# Fitting an antibody to an AsnC/Lrp domain, one side chain at a time

An antibody approaching this site has to handle mixed chemistry. Tyrosine rings and greasy side chains need covering, while the acidic groups and exposed backbone among them need polar partners to replace the water they lose. The site, mostly strands and loops, belongs to a transcription regulator AsnC/Lrp ligand binding domain-containing protein from unclassified Theionarchaea.

Target sequence: MNYYFMLYAYILLTVRIGMLKQVLDQVKSMEEVVTAEAITGPYDMIVYVAVDGLTQLTDTLLHKIGKVDGITETLTLVAVEL

Starting antibody Fv: VH: QVQLQESGPGLVKPSETLSLTCTVSGFIMRHLPYHWVRQAPGKGLEWLGVITHKGKTYYNTPFTSRLTISVDTSKNQFSLKLSSVTAADTAVYYCARDEFNAIDHWGQGTLVTVSS VL: EIVLTQSPDFQSVTPKEKVTITCRASQSVDSRLHWYQQKPDQSPKLLIKHASTLQSGIPSRFSGSGSGTDFTLTINSLEAEDAATYYCQQSLFVPATFGQGTKLEIK

The two are predicted to dock like this:
């Protein structure tokens, strides 16, 4: 067996006014989500995820994050090991 | 903020099973892999195994027949059982968290002595 | 399994000097090589991850370099508190392996 590593990514979200706490609670409940925090600036939330690879990342984006009412934009940043 | 703490008996008789528990606080453990590493007195670090976020285990070759790592997500704990111990298994045992594919946090370690 | 060979096994060093510790892998581990510091009677502490990335909270006098089989940990201007044993560790292949350790003492 050669490895047991994971793919890590940040997902930046914008959230409809008044829904920040509701979205944060729902996002934190997802098994792929390591941490999630409300932030200031052009995005309202940063979500740190750990997944098995790009297929699970895409599935998380489309079928979990994408199903949350109140999320208006997403930007996904795959973390690289330098 | 995240803390790991090993617990279990400090003295184990030869041929018996060494059993340790790692309690994780400040973080929900089911999202990341966790390791066991040991260090015999005056010696270097020896990797024992890992349990992944999906519950799959990988063990160091000399331990594959004697070592079991398991998880209890309801208690935010994972455990180590090492059967048929000898004096060579006397060591400080560490549990540790894997984050971003590196071991970023270690427990304080617990000494287990194998003696009759 | 991957053998990591550290050099030197021990070194006695004067404060403020530059210290270099090497780790050679028996085959390429890409950049999946990490460095830990262990002071007497303490747990290991992560210093450098992925060959060259400084862990949060670690002083900038520590740095790492290398890829493949040859890796270096550098302490640029040694402090007295840096007296410890240093270990490299690879995480590309199962089983994960550690080097034998390098003990630094202060003169």
């Amino acid at each position: 067996m050669n490895y047991y590593f994971m793919l890590y990514a940040y997902i930046l979200l914008t959230v409809r006014i008044g829904m920040l706490k509701q979205v944060l609670d729902q996002v934190k409940s997802m098994e792929e989500v390591v941490t999630a925090e409300a932030i200031t600036g052009p995005y309202d939330m940063i979500v740190y995820v750990a997944v098995d690879g790009l297929t699970q990342l895409t599935d998380t984006l489309l079928h979990k994050i994408g199903k949350v009412d109140g999320i208006t934009e997403t930007l996904t940043l795959v973390a690289v090991e330098l | 903020q995240v803390q790991l703490q090993e617990s279990g008996p400090g003295l184990v008789k030869p041929s018996e099973t060494l059993s340790l528990t790692c309690t994780v606080s400040g973080f929900i453990m089911r999202h990341l892999p966790y390791h066991w590493v040991r260090q015999a007195p005056g010696k270097g670090l020896e990797w024992l195994g890992v349990i992944t976020h999906k519950g799959k285990t990988y063990y160091n070759t000399p331990f594959t027949s004697r070592l079991t790592i398991s998880v209890d997500t309801s208690k935010n704990q994972f455990s180590l059982k090492l059967s048929s111990v000898t004096a060579a298994d006397t060591a400080v045992y560490y549990c540790a968290r894997d984050e971003f594919n590196a071991i970023d946090h270690w427990g304080q370690g617990t000494l287990v002595t194998v003696s009759s | 399994e991957i053998v990591l060979t550290q050099s030197p096994d021990f070194q006695s060093v004067t404060p403020k000097e530059k210290v270099t510790i090497t780790c050679r892998a028996s085959q390429s581990v890409d950049s999946r090589l990490h460095w830990y510091q262990q002071k007497p009677d303490q747990s290991p502490k992560l210093l450098i991850k992925h060959a060259s990335t400084l862990q949060s909270g670690i002083p900038s006098r520590f740095s790492g370099s290398g890829s493949g089989t040859d890796f270096t940990l550098t302490i640029n201007s040694l402090e007295a508190e840096d007296a410890a044993t240093y270990y490299c560790q690879q995480s590309l292949f199962v089983p994960a392996t550690f080097g034998q350790g390098t003990k630094l003492e202060i003169k």

All structures and outcomes here are a model's predictions, with no assay behind them. HC and LC mark the antibody's heavy and light chains, each numbered sequentially. Every trial edits the working design, the best so far, and is compared with it.

## Trial 1: HC phenylalanine 100 to aspartate

With aspartate here, predicted binding is much weaker. HC Phe100, in the third heavy-chain loop, rests against target Tyr8, Ala79 and Glu81, and its backbone hydrogen-bonds to Tyr8. The variant cannot be placed reliably on the target. Losing the ring and adding negative charge near a glutamate could both contribute.

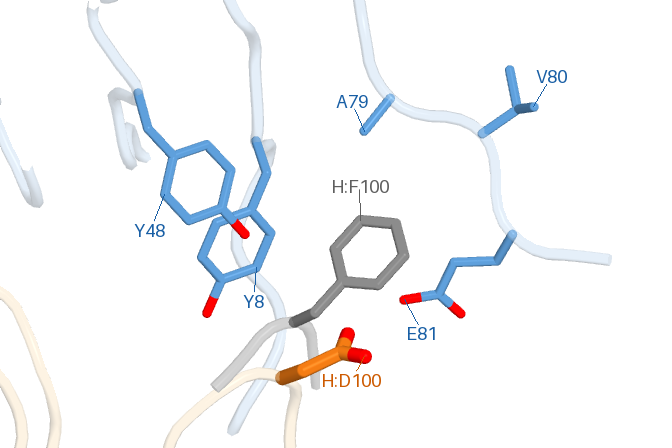
HC phenylalanine 100 (gray) to aspartate (orange), with target residues including Tyr8, Ala79 and Glu81 in blue. Only one of the repeated predictions is pictured each time, with dashes for its possible hydrogen bonds; the description keeps to bonds found in a majority of the models.

## Trial 2: LC phenylalanine 93 to tyrosine

Tyrosine leaves the modelled interaction about the same. LC Phe93 only grazes target Met1 and Asn2, while the tyrosine settles against Met1. The added hydroxyl seems to offer little at this end of the target chain, and phenylalanine stays.

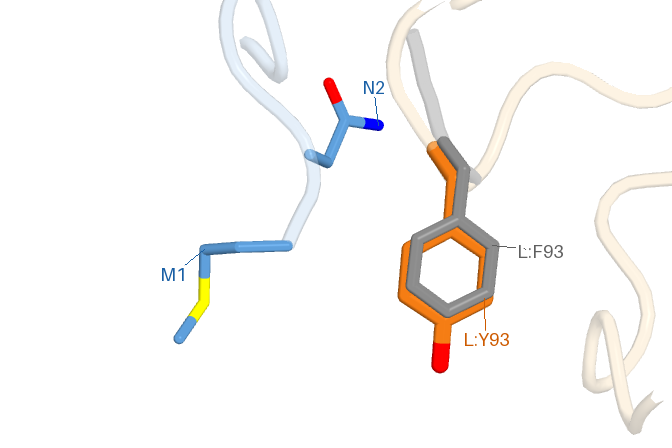
LC phenylalanine 93 to tyrosine, beside target Met1 and Asn2.

## Trial 3: LC histidine 50 to asparagine

The asparagine variant is far less likely to bind, by the model. LC His50 lies against target Glu81, and its replacement yields no dependable structure of the complex. Asparagine is also polar, but its smaller amide may not cover the glutamate as the ring does.

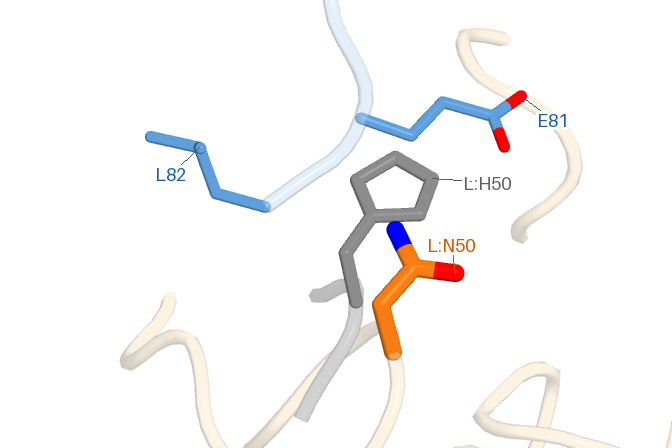
LC histidine 50 to asparagine, near target Glu81 and Leu82.

## Trial 4: LC serine 91 to histidine

When histidine replaces serine, the modelled interaction gets stronger. LC Ser91 hardly reaches target Tyr4, whereas the larger ring packs against it, probably filling spare room.

Hydrogen bonds also appear from HC Asp98 to target Tyr4, from LC Arg32 to that tyrosine's backbone, and from HC His53 to the backbone of target Ala50. Meanwhile HC His35 loses its contact with target Tyr4, and HC Asn101 and LC Arg32 leave target Phe5. The gain may reflect this whole rearrangement. LC His91 joins the working design.

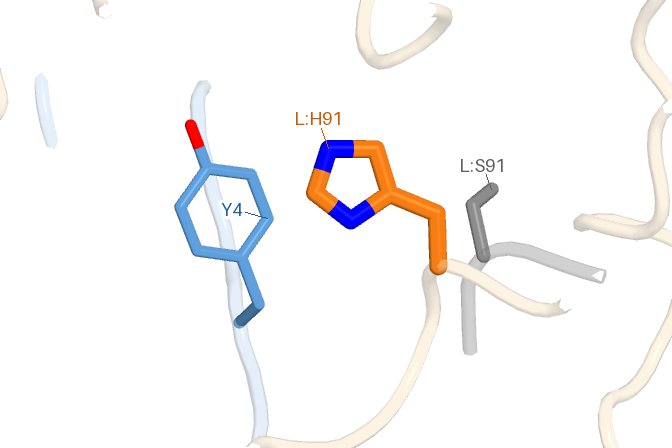
LC serine 91 to histidine, beside target Tyr4.

## Trial 5: HC leucine 32 to threonine

Threonine makes predicted binding much weaker. HC Leu32, in the first heavy-chain loop, covers Tyr8 and Val34 on the target's strands. The variant's placement is uncertain, but a shorter, more polar side chain that branches next to the backbone plausibly fits this hydrophobic patch poorly.

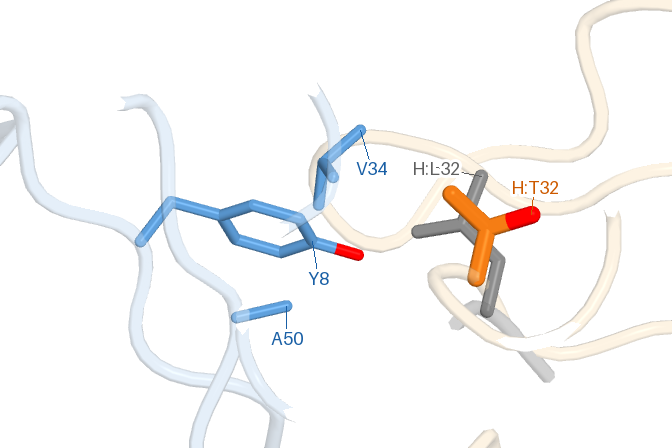
HC leucine 32 to threonine, with target Tyr8, Val34 and Ala50.

## Trial 6: HC glutamate 99 to methionine

The modelled interaction gets far weaker with methionine. HC Glu99 hydrogen-bonds to target Tyr48, and without it the model settles on no convincing arrangement. Methionine has similar reach but accepts hydrogen bonds poorly, which suggests that the carboxylate is what matters.

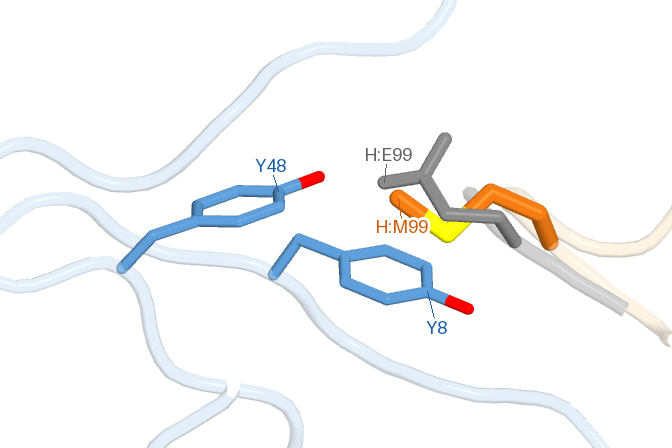
HC glutamate 99 to methionine, near target Tyr8 and Tyr48.

## Trial 7: HC arginine 30 to serine

With serine, predicted binding is weaker. HC Arg30 merely brushes target Ser29 and Glu31, and serine makes no lasting contact. Elsewhere, HC Asn101 gains packing against target Met6, LC Arg32 against target Phe5, and LC Val94 against target Asn2. These contacts do not readily explain the loss.

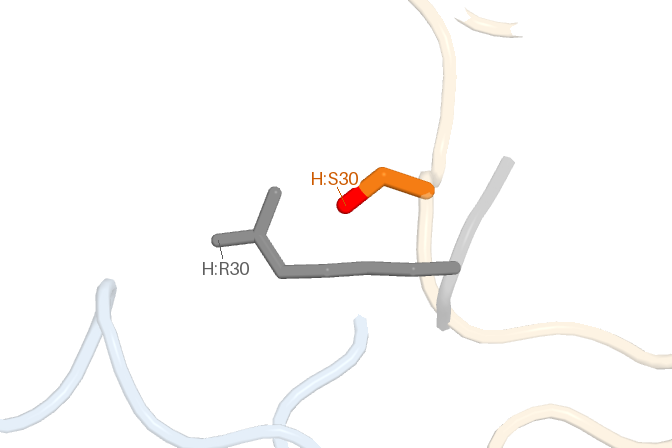
HC arginine 30 to serine, with the old binder laid onto the new pose and no target residue close enough to draw.

## Trial 8: HC leucine 32 to isoleucine

By the model, isoleucine makes the antibody much less likely to bind. Leucine's fit against target Tyr8 and Val34 gives way to a complex too uncertain to read. The two side chains share size and greasiness, so the likely issue is shape: isoleucine, like threonine, branches at the beta carbon.

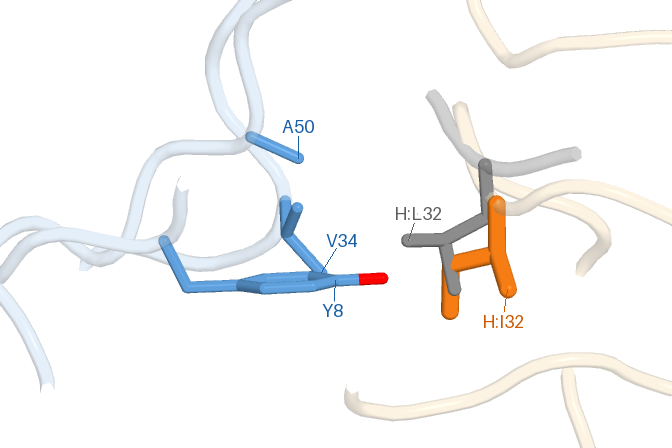
HC leucine 32 to isoleucine, with target Tyr8, Val34 and Ala50.

## Trial 9: HC phenylalanine 100 to valine

Predicted binding is far weaker with valine, and no trustworthy bound structure emerges. Valine is hydrophobic but probably too short to span target Tyr8, Ala79 and Glu81 as the ring does. The position can evidently suffer without any added charge.

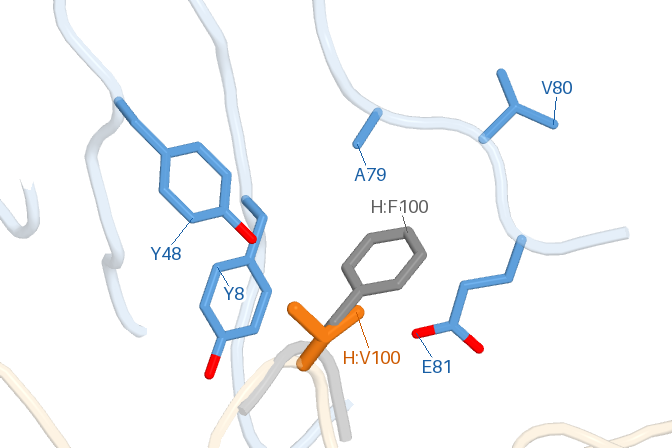
HC phenylalanine 100 to valine, near target Tyr8, Ala79 and Glu81.

## Trial 10: HC phenylalanine 100 to tryptophan

Tryptophan weakens the modelled interaction, though less severely than valine. Its placement is unresolved, so whether it keeps phenylalanine's contacts with target Tyr8, Ala79 and Glu81 is unknown. An aromatic surface may partly compensate, while the double ring may be too bulky.

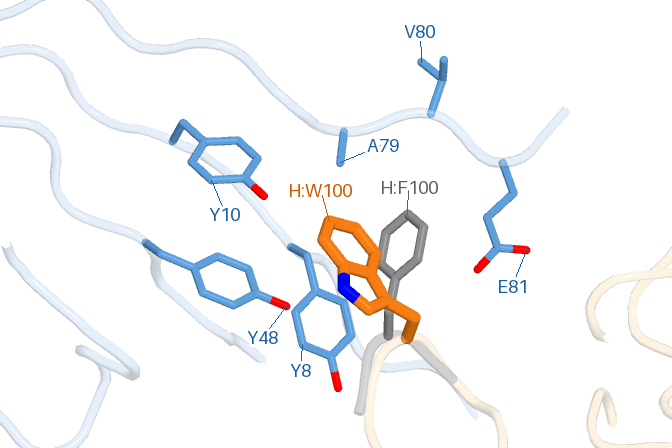
HC phenylalanine 100 to tryptophan, near target Tyr8, Tyr10, Ala79 and Glu81.

## Trial 11: HC histidine 31 to alanine

Alanine makes the design more likely to bind, by the model. HC His31 lies against target Glu31 and Val33 and hydrogen-bonds to their backbones. Alanine instead makes a backbone-to-backbone hydrogen bond with target Glu31 and nestles against Glu32, Val33 and Val34.

Next door, HC Arg30 now bonds to the backbone of target Lys28 and packs against Ser29 and Glu31, although HC His53 loses its contacts with target Met6 and Ala50. The smaller side chain seems to let the loop sit more snugly. HC Ala31 is carried forward.

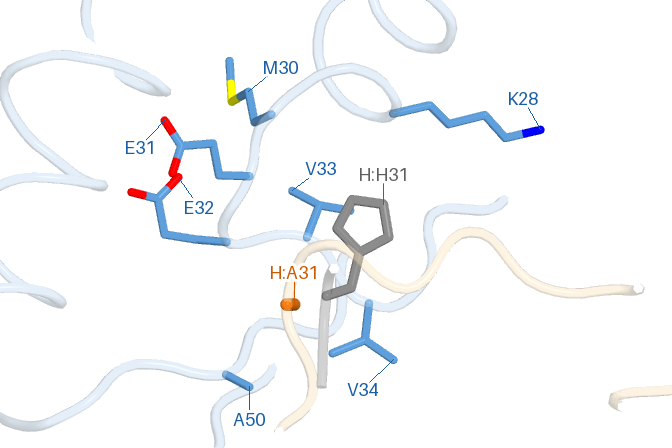
HC histidine 31 to alanine, with target Lys28, Glu31, Glu32, Val33 and Val34.

## Trial 12: HC leucine 32 to valine

With valine, the modelled interaction gets much weaker. It still touches target Tyr8 and Val34, but HC Arg30 loses its bond to the backbone of target Lys28, and HC Ala31 parts from target Val33. A beta-branched residue here may disturb the surrounding loop even while keeping its own partners.

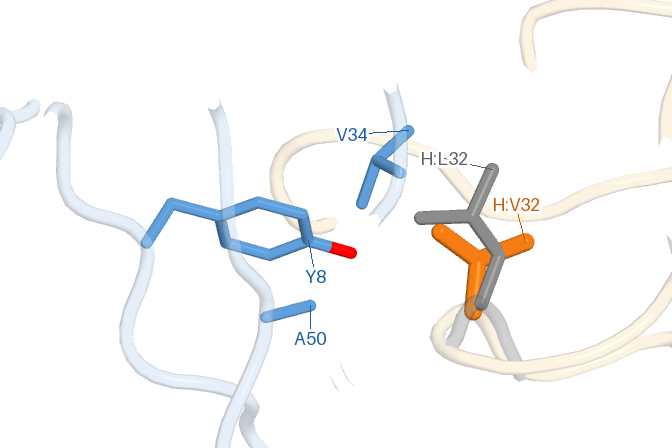
HC leucine 32 to valine, with target Tyr8, Val34 and Ala50.

## Trial 13: LC arginine 32 to aspartate

Aspartate leaves predicted binding far weaker. LC Arg32 forms a salt bridge with target Glu81 and hydrogen-bonds to the backbone of target Tyr4. Aspartate does neither and puts a negative charge close to the glutamate, where repulsion is likely. HC Arg30 also slips off target Ser29.

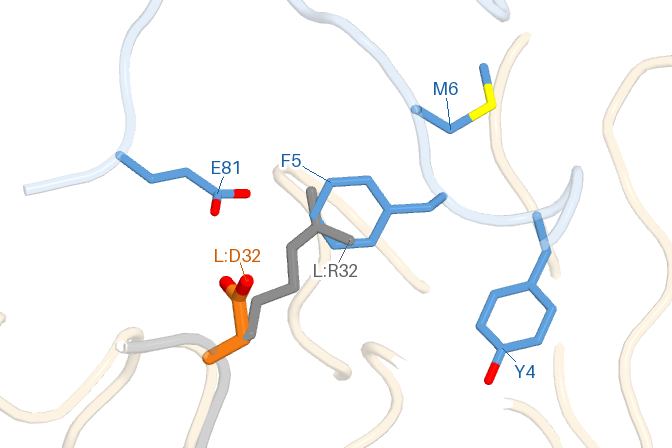
LC arginine 32 to aspartate, near target Tyr4, Phe5, Met6 and Glu81.

## Trial 14: HC phenylalanine 100 to isoleucine

The model finds the isoleucine variant much less likely to bind. It keeps both the backbone hydrogen bond and the packing with target Tyr8, but loses Ala79 and Glu81, while HC Arg30 leaves target Ser29. Covering only part of the ring's footprint appears insufficient.

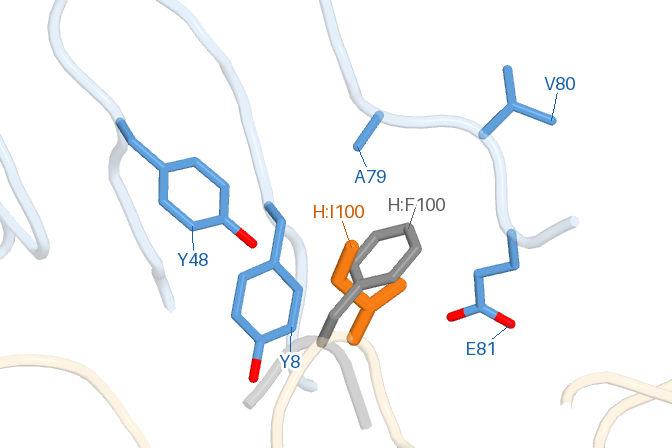
HC phenylalanine 100 to isoleucine, near target Tyr8, Ala79 and Glu81.

## Trial 15: LC alanine 96 to leucine

Predicted binding is stronger with leucine. LC Ala96, in the third light-chain loop, has no consistent partner, but leucine reaches target Tyr4. HC His35 and HC Asp98 gain packing against the same tyrosine, so the benefit probably comes from enclosing it more fully between the chains. LC Leu96 enters the working design.

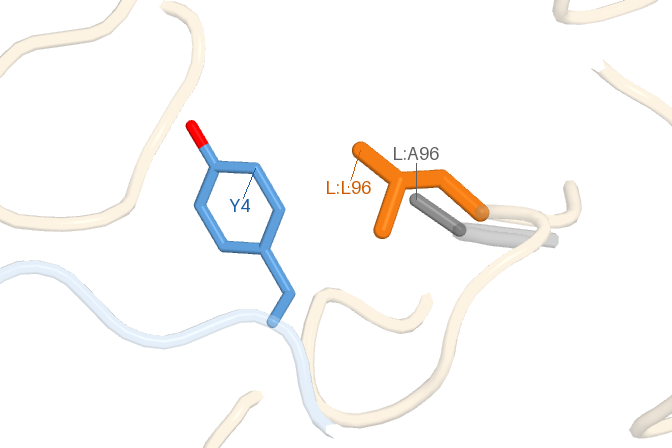
LC alanine 96 to leucine, beside target Tyr4.

## Trial 16: HC phenylalanine 100 to asparagine

Asparagine greatly weakens the modelled interaction. The backbone hydrogen bond to target Tyr8 survives, but the packing against Tyr8, Ala79 and Glu81 disappears. A new contact between LC His50 and target Leu82 does not compensate. This points to the ring's surface as phenylalanine's main contribution.

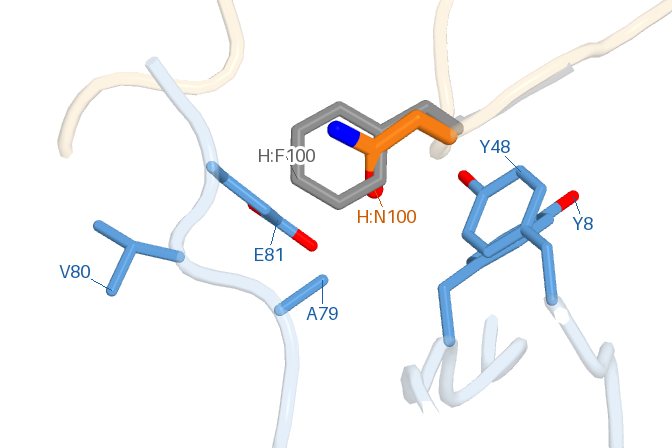
HC phenylalanine 100 to asparagine, near target Tyr8, Ala79 and Glu81.

## Trial 17: HC lysine 54 to phenylalanine

With phenylalanine, predicted binding is essentially unchanged. HC Lys54 forms a salt bridge with target Asp52, whereas the ring lies against target Glu32, Val51 and Gln56. The new packing may roughly offset the lost charge pair. The working design keeps lysine.

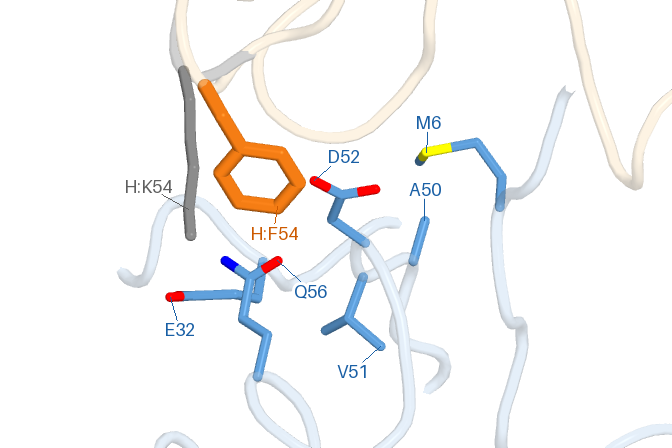
HC lysine 54 to phenylalanine, with target Glu32, Val51, Asp52 and Gln56.

## The resulting design

The best design in the series combines LC serine 91 to histidine, HC histidine 31 to alanine and LC alanine 96 to leucine. Its predicted binding is much stronger than the starting antibody's, and the model is confident in its interface.

Final sequence: VH: QVQLQESGPGLVKPSETLSLTCTVSGFIMRALPYHWVRQAPGKGLEWLGVITHKGKTYYNTPFTSRLTISVDTSKNQFSLKLSSVTAADTAVYYCARDEFNAIDHWGQGTLVTVSS VL: EIVLTQSPDFQSVTPKEKVTITCRASQSVDSRLHWYQQKPDQSPKLLIKHASTLQSGIPSRFSGSGSGTDFTLTINSLEAEDAATYYCQQHLFVPLTFGQGTKLEIK

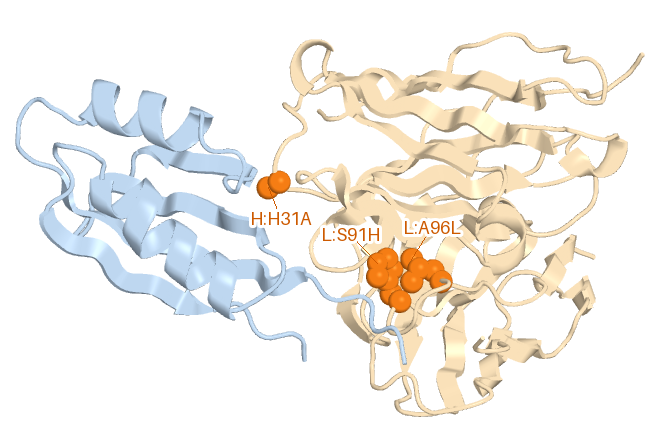
The whole final complex, with the target pale blue, the antibody pale orange and side chains that differ from the start as orange spheres.

## What this target wants from a binder

The predictions favor a close enclosure for target Tyr4. Histidine at LC 91 and leucine at LC 96 pack against it where smaller residues fall short, and HC Asp98 supplies a hydrogen bond.

Around target Tyr8, they favor particular shapes. Phenylalanine at HC 100 outranks the smaller, polar and bulkier replacements tried, and leucine at HC 32 far outranks threonine, isoleucine and valine. Along the target's Lys28 to Val34 stretch, the preferred pairing is a small alanine at HC 31 beside arginine at HC 30.

Among polar partners, the model prefers LC Arg32 and LC His50 at target Glu81, and HC Glu99 at target Tyr48. LC 93 and HC 54 look more forgiving, though each saw only one alternative. The changes to avoid, by these predictions, are negative charge beside target Glu81, beta branching at HC 32, and giving up the carboxylate at HC 99 or the rings at LC 50 and HC 100.